# Substitutions in a minibinder against a bacterial DUF1543 protein

The binder covers an exposed β-sheet edge and part of a neighbouring helix on its target, a bacterial DUF1543 domain-containing protein. This surface offers backbone groups for strand pairing among charged, aromatic and aliphatic side chains. All structures and effects described here are computed by modelling the complex and rating its interface; none is measured.

Target sequence: MKLYMVHVGYYDLENGEGIYESHKNFFVAAQDPKEAKTRTFELEEFVNNKMHIDGIKEISSVQGYEVNLIKSENTQDGEVIGYDESKEL

Starting minibinder, 89 residues: SRARDIAIRRFVKDRARRIINELDDPEEMARAIRDLARQARRRGVRVRVEYYPDRIEATFRYRGFVGVLTLWPDGILFNYKDPPGAALQ

In silico complex, binder last:
Amino acid sequence: MKLYMVHVGYYDLENGEGIYESHKNFFVAAQDPKEAKTRTFELEEFVNNKMHIDGIKEISSVQGYEVNLIKSENTQDGEVIGYDESKEL
Amino acid sequence: SRARDIAIRRFVKDRARRIINELDDPEEMARAIRDLARQARRRGVRVRVEYYPDRIEATFRYRGFVGVLTLWPDGILFNYKDPPGAALQ
Repeated sequence: MKLYMVHVGYYDLENGEGIYESHKNFFVAAQDPKEAKTRTFELEEFVNNKMHIDGIKEISSVQGYEVNLIKSENTQDGEVIGYDESKEL
Repeated sequence: SRARDIAIRRFVKDRARRIINELDDPEEMARAIRDLARQARRRGVRVRVEYYPDRIEATFRYRGFVGVLTLWPDGILFNYKDPPGAALQ
């Protein structure tokens, strides 16, 4: 299981000129680039925004540190936790 | 003409994306990159294909447009910059 950065692009659906492309990155866990593409194609955001893949690269090391993925049953992907709420008023 | 210049840039972008999104085999990708280089040259695009020990790098140049398609054993990437004016990028 390896970490892949998947670079994607899409166009603003409301812009009739459609000449400006937006980009973002997804990070997926996969065994190879083919699986990384498959997992990316299945993302709801990817489908809903009619995105395309502009690049895929394994992130195997960072600043001399090797990247290793460890499966965990209790880990959640980064998400915004509703807080504060601020809001409870 | 301006319309033709836009069509040539779009041709390079769309074909590079098709290689990345539709192919999975590195040797097939490498052949597709060479084929794209040949087709782009017939349209007046200046293309340099460079072979390094760790990657293949195809650089496409046309009237201020620059695109670079890079193939590694563990990834593939297309980056581009449009000419100055509407894109500002």

In the starting model, the binder's fourth strand and the preceding loop run along the sheet edge, with Asp74, Ile76 and Phe78 making backbone hydrogen bonds to target Glu58, Ile56 and Asp54, respectively. The binder's first helix lies against target His52, Ile53 and Asp54, and the following loop reaches target Lys34 and Lys37. Each candidate carries substitutions in the binder and is compared with the running best from which it is made, initially the starting design.

Candidate 1. What does Leu77Ile/Tyr80Phe do in the fourth strand? Prediction: modelled affinity falls. Leu77 rests against target His7, whereas isoleucine meets target Gly55 instead. Phenylalanine touches target Glu21 and His23 but lacks the hydroxyl with which Tyr80 hydrogen-bonds to Glu21. Either lost contact could contribute, and the pair is discarded.

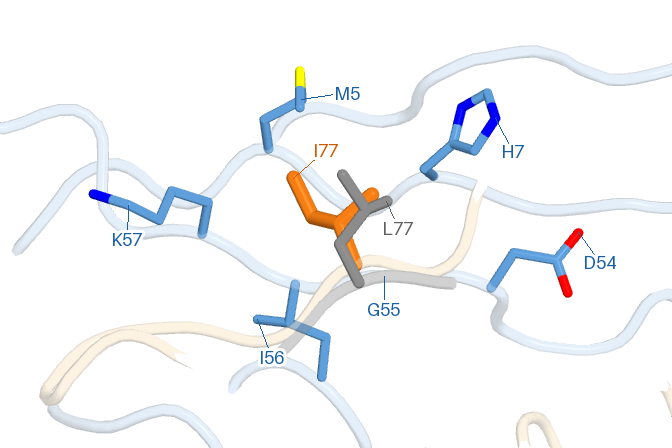
Leu77Ile is shown with the old side chain gray, the new one orange and target residues, including His7 and Gly55, blue. In every panel, a dashed line is a polar contact in that particular model; the description keeps to bonds found in a majority of the models.

Candidate 2. How does Ile20Val/Leu77Val, in the first helix and fourth strand, fare? Prediction: computed affinity falls sharply, and the binder cannot be placed reliably. In the running best, Ile20 sits against target Ile53 and Asp54, and Leu77 against target His7. Shortening both side chains may loosen the helix and strand together.

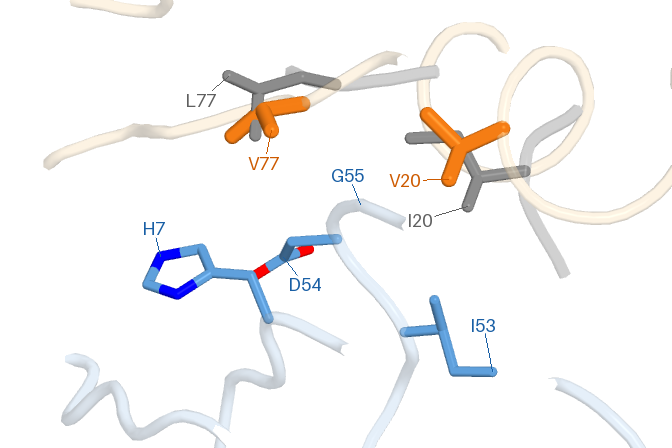
Ile20Val/Leu77Val appears with target His7, Ile53, Asp54 and Gly55.

Candidate 3. What follows from Ala86Tyr, in the loop near the binder's C terminus? Prediction: expected affinity is about the same. Alanine has no lasting contact, and tyrosine only grazes target Tyr20, probably burying too little surface to matter. Binder Asp74 also settles against target Glu58 without evident benefit. Alanine stays.

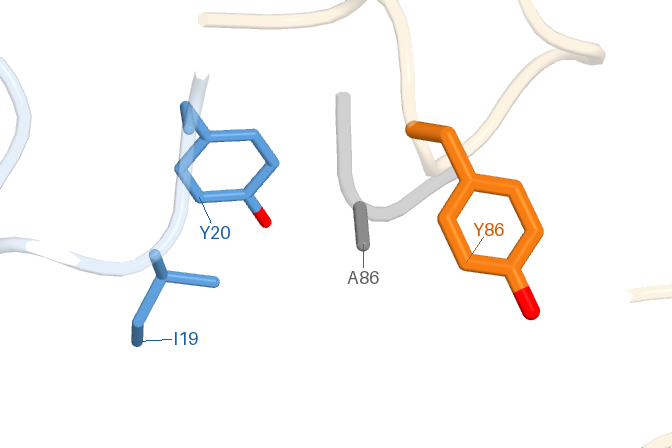
Ala86Tyr is drawn beside target Ile19 and Tyr20.

Candidate 4. What is the effect of Arg17Tyr/Trp72Phe, in the first helix and third strand? Prediction: there is a large fall in modelled affinity, with no dependable bound structure. Arg17 forms salt bridges with target Glu21 and Asp54 and lies against His52, to which it hydrogen-bonds. Trp72 leans on target Lys57. Lost charge, a poorly fitting tyrosine or the smaller ring at position 72 could each be responsible.

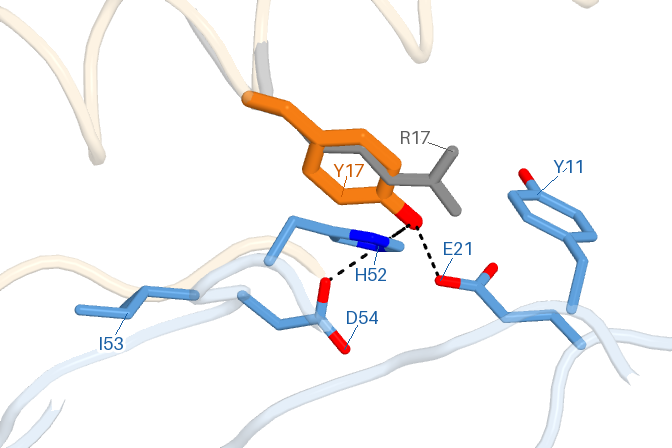
Arg17Tyr is shown near target Glu21, His52 and Asp54.

Candidate 5. Where does Arg17Lys/Tyr80Gln leave the design? Prediction: computed affinity falls. Lysine keeps arginine's contacts, and glutamine still hydrogen-bonds to target Glu21, although the tyrosine ring's packing there disappears. Binder Leu77 gains contact with target Gly55. Similar polar partners may conceal a poorer geometry, but the contacts do not clearly explain the decline.

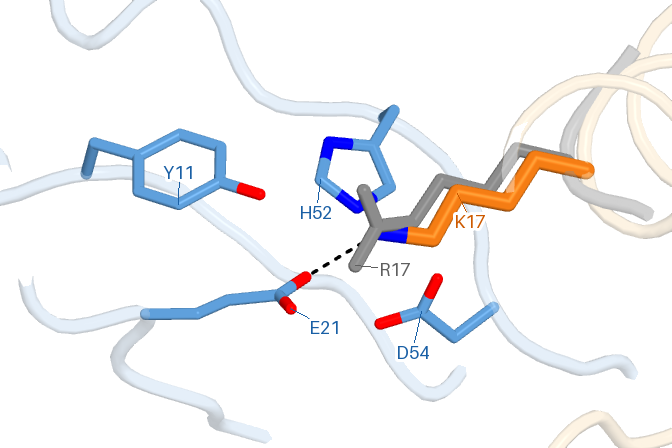
Arg17Lys appears among target Tyr11, Glu21, His52 and Asp54.

Candidate 6. How does the binder respond to Arg17Tyr/Leu77Ala? Prediction: its expected affinity falls steeply, and its position becomes uncertain. Tyrosine cannot reproduce the salt bridges to target Glu21 and Asp54, and alanine is probably too short to reach target His7. Arg17Tyr also appears in candidate 4, which casts suspicion on it without isolating its effect.

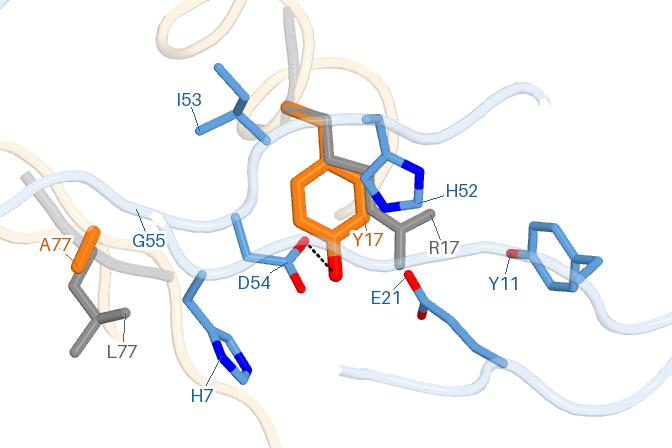
Arg17Tyr/Leu77Ala is drawn with target His7, Glu21, His52 and Asp54.

Candidate 7. What happens with Ile76Val/Phe78Tyr in the fourth strand? Prediction: modelled affinity holds roughly steady. The backbone hydrogen bonds to target Ile56 and Asp54 persist. Strand pairing uses main-chain atoms, which plausibly explains why these conservative side-chain changes are tolerated. Neither is carried forward.

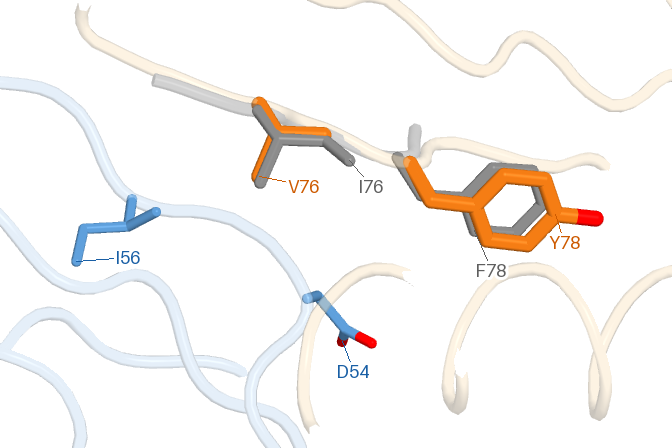
Ile76Val/Phe78Tyr is shown alongside target Asp54 and Ile56.

Candidate 8. What does Ile20Tyr/Asn21Arg do in the first helix? Prediction: computed affinity falls a long way, leaving no trustworthy model of the complex. Originally Ile20 fits against target Ile53 and Asp54 while its backbone bonds to target Lys37. Asn21 touches target Ile53 and hydrogen-bonds to its backbone. Larger side chains may crowd this close approach or disrupt the asparagine's bond.

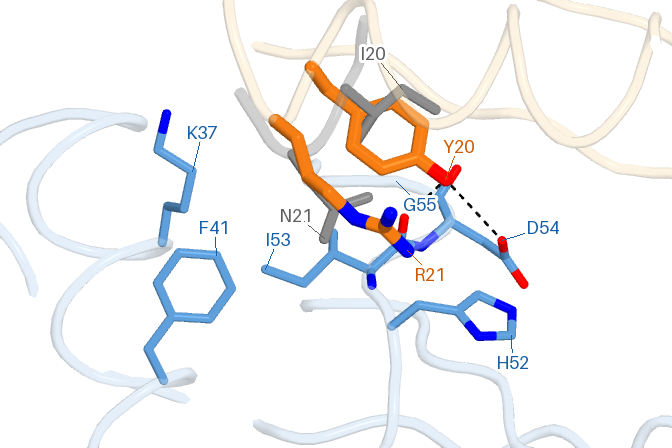
Ile20Tyr/Asn21Arg appears with target Lys37, Phe41, Ile53 and Asp54.

Candidate 9. How does Asn21Phe/Leu77Arg compare with the running best? Prediction: expected affinity falls far below it, and the binding arrangement is unresolved. A phenylalanine side chain cannot hydrogen-bond to the backbone of target Ile53, while arginine introduces charge where leucine meets target His7. Together with candidate 8, this suggests that Asn21 matters, though both candidates carry another substitution.

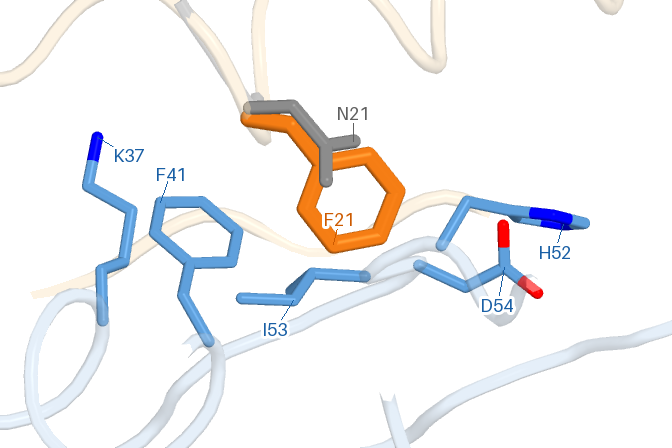
Asn21Phe, with the variant laid onto the earlier design's pose, is shown near target Phe41, His52 and Ile53.

Candidate 10. What comes of Gln39Arg/Leu77Asn, in the second helix and fourth strand? Prediction: there is little change in modelled affinity. Neither residue at position 39 engages the target consistently, and Asn77 touches target Gly55 in place of His7. Leucine's contact therefore seems dispensable, so the earlier declines involving position 77 may owe much to the accompanying substitutions. The starting design remains the running best.

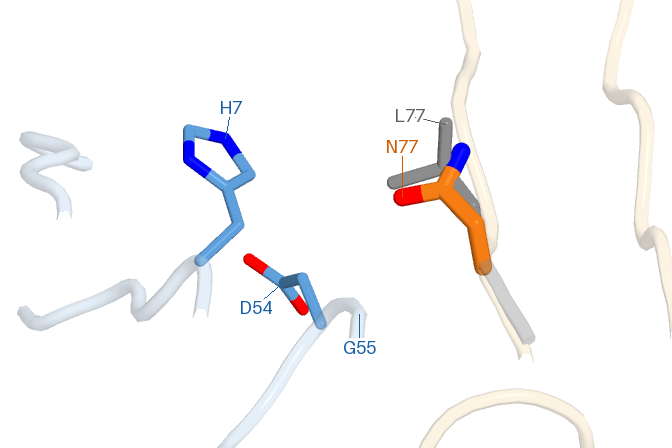
Leu77Asn is drawn with target His7, Asp54 and Gly55.

Candidate 11. What results from Arg17Ser/Asp74His, in the first helix and the loop before the fourth strand? Prediction: computed affinity falls heavily, and no reliable placement emerges. Serine removes the charge that pairs with target Glu21 and Asp54, and histidine removes the one that pairs with target Lys57. Weakening separate parts of the interface at once may be the cause, but neither original residue is shown to be essential.

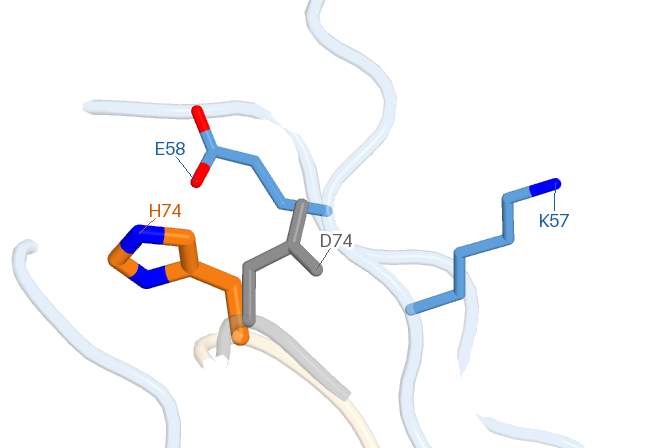
Asp74His appears beside target Lys57 and Glu58.

Candidate 12. How does Asp24Ser/Leu77Ile, in the loop after the first helix and the fourth strand, turn out? Prediction: expected affinity falls sharply, with the bound structure in doubt. Asp24 rests against target Lys34 and forms a salt bridge with Lys37, which neutral serine cannot replace. Leu77Ile accompanies a smaller decline in candidate 1, so the lost aspartate is the likelier cause.

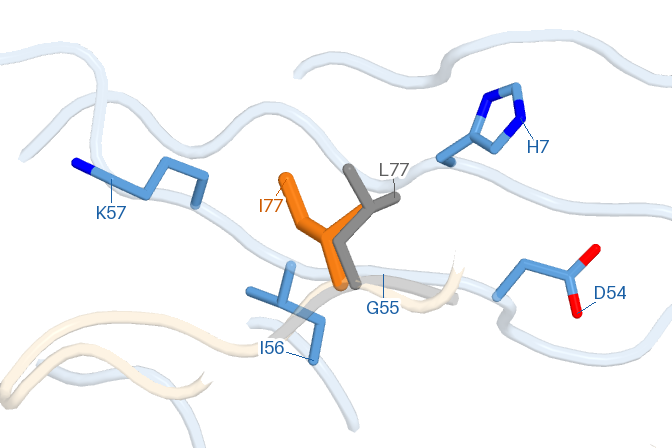
Leu77Ile is shown with target His7, Gly55 and Lys57.

Candidate 13. What does Leu77Trp do on its own? Prediction: modelled affinity rises. Where leucine reaches only target His7, tryptophan spreads across Met5, His7, Gly55, Ile56 and Lys57. Glycine has no side chain, so target Gly55 probably leaves room for the broad indole ring to lie against the sheet and bury more surface. This candidate becomes the running best.

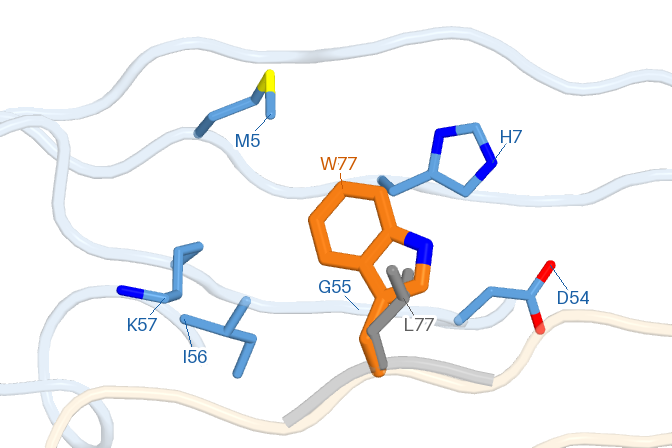
Leu77Trp is drawn among target Met5, His7, Gly55, Ile56 and Lys57.

Candidate 14. What is the effect of Asp14Arg/Arg17Val in the first helix? Prediction: computed affinity rises, and both substitutions are kept. In the running best, Arg17 has salt bridges to target Glu21 and Asp54 and hydrogen bonds to Tyr11 and His52; valine retains only the packing against His52. Binder Tyr80 and Leu88 also stop resting on target Glu21 and Ile19, respectively, and position 14 has no stable contact before or after. These losses do not explain the gain. Asp14Arg might compensate by making the helix more attractive to the acidic patch from a distance.

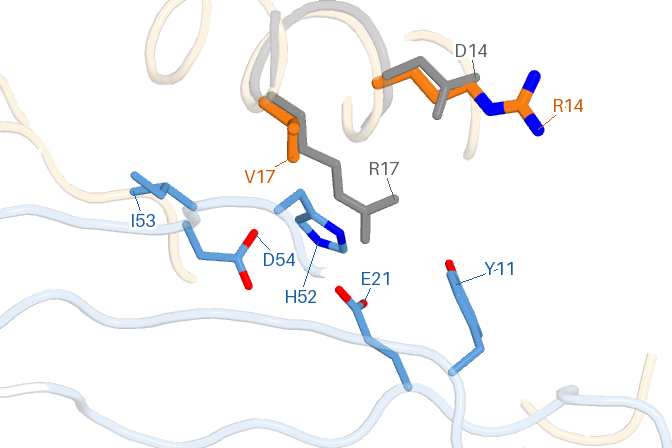
Asp14Arg/Arg17Val appears with target Tyr11, Glu21, His52 and Asp54.

Candidate 15. How does Tyr51Arg, in the first strand, affect the design? Prediction: expected affinity is essentially unchanged. Neither side chain holds a contact with the target, which fits the neutral result. Binder Leu88 loses touch with target Tyr20 at no apparent cost. The substitution is not retained.

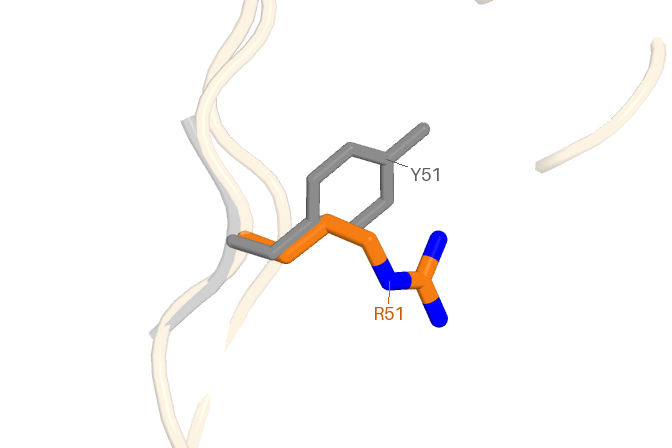
Tyr51Arg is shown with no target residue near enough to draw.

Candidate 16. What happens when Trp77Leu is made in the running best? Prediction: modelled affinity falls. Leucine keeps target His7 but gives up Met5, Gly55, Ile56 and Lys57, and binder Leu88 again leaves target Tyr20. Since that last contact seems expendable in candidate 15, the reduced coverage of the sheet is the more plausible cause. Trp77 stays.

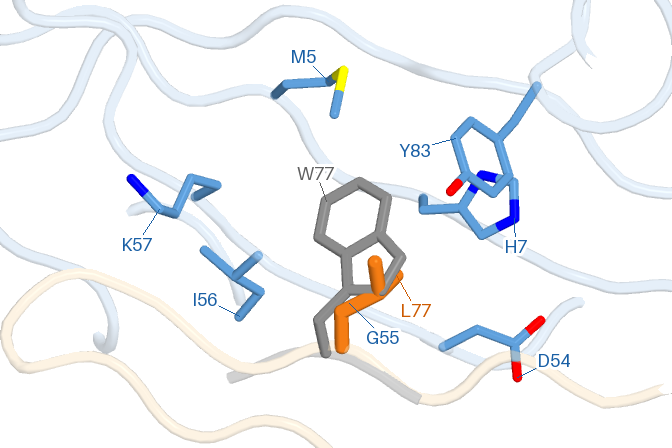
Trp77Leu is drawn with target Met5, His7, Gly55, Ile56 and Lys57.

Candidate 17. What follows from Leu23Ser, in the loop after the first helix? Prediction: computed affinity falls, so leucine is retained. Both residues hydrogen-bond through their backbone to target Lys37, leaving the decline unexplained by contacts. Leucine may help hold the loop in shape in a way that small, polar serine does not.

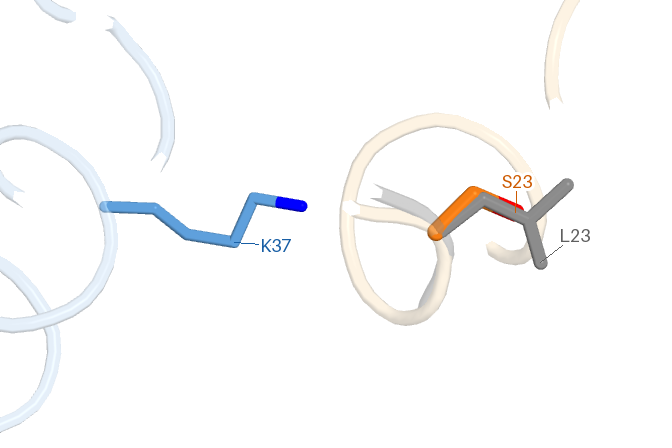
Leu23Ser appears next to target Lys37.

Candidate 18. How does Asn79Gln/Tyr80Phe, in the fourth strand, fare? Prediction: expected affinity rises, and the pair is adopted. Position 79 has no persistent contact in either form, and Phe80 has none once the hydrogen bond to target Glu21 is gone. Elsewhere, binder Lys13 gains salt bridges with target Glu21 and Asp54, while Leu88 parts from target Tyr20. Removing the hydroxyl may free Glu21 for the lysine. Tyr80Phe accompanies a decline in candidate 1, where Arg17 still occupies these acids, so its effect may depend on context, and it cannot be separated here from Asn79Gln.

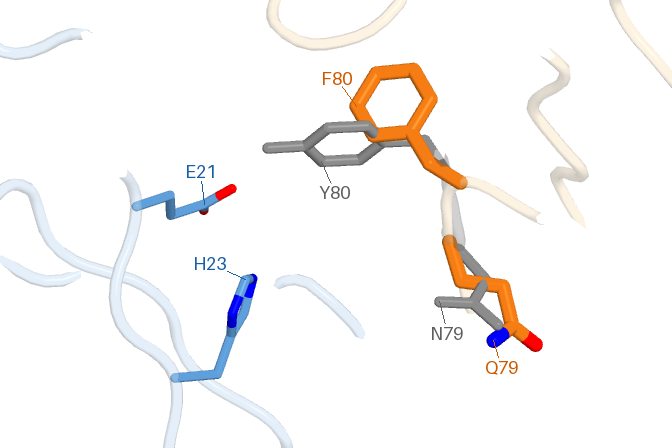
Asn79Gln/Tyr80Phe is shown with target Glu21 and His23.

Candidate 18 is the best design overall. It carries Asp14Arg/Arg17Val/Leu77Trp/Asn79Gln/Tyr80Phe, its interface is modelled with confidence, and its predicted affinity is far above that of the start.

Final sequence: SRARDIAIRRFVKRRAVRIINELDDPEEMARAIRDLARQARRRGVRVRVEYYPDRIEATFRYRGFVGVLTLWPDGIWFQFKDPPGAALQ

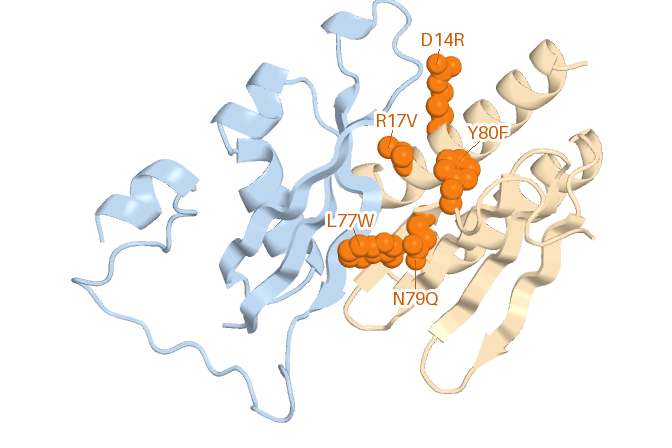
The whole final complex shows the target in pale blue and the binder in pale orange, with side chains that differ from the start as orange spheres.

Against this target, the predictions favor a binder that pairs with the sheet edge and covers the adjacent face with a large aromatic ring. Binder positions 74, 76 and 78 supply the backbone hydrogen bonds, and the latter two tolerate conservative changes. Tryptophan at 77, lying over target Gly55 and its neighbours, is the best-supported choice because single substitutions in both directions agree.

Around that strand, the favored design matches the target's charges. Binder Asp24 meets target Lys37, binder Asp74 meets target Lys57, on which binder Trp72 also rests, and binder Lys13 meets target Glu21 and Asp54. Position 17 need not be charged: valine against target His52 serves when Arg14 is present. Gln79 and Phe80 are likewise favored as a pair in that setting. The first helix and its loop keep hydrophobic Ile20 against target Ile53, hydrogen-bonding Asn21 at that residue's backbone, and leucine at 23.

The predictions argue against serine at 23 and against returning to leucine at 77. With less certainty, because the evidence comes from paired substitutions, they also disfavor tyrosine at 17, resizing Ile20, bulky replacements for Asn21, and removing the negative charge at 24 or 74.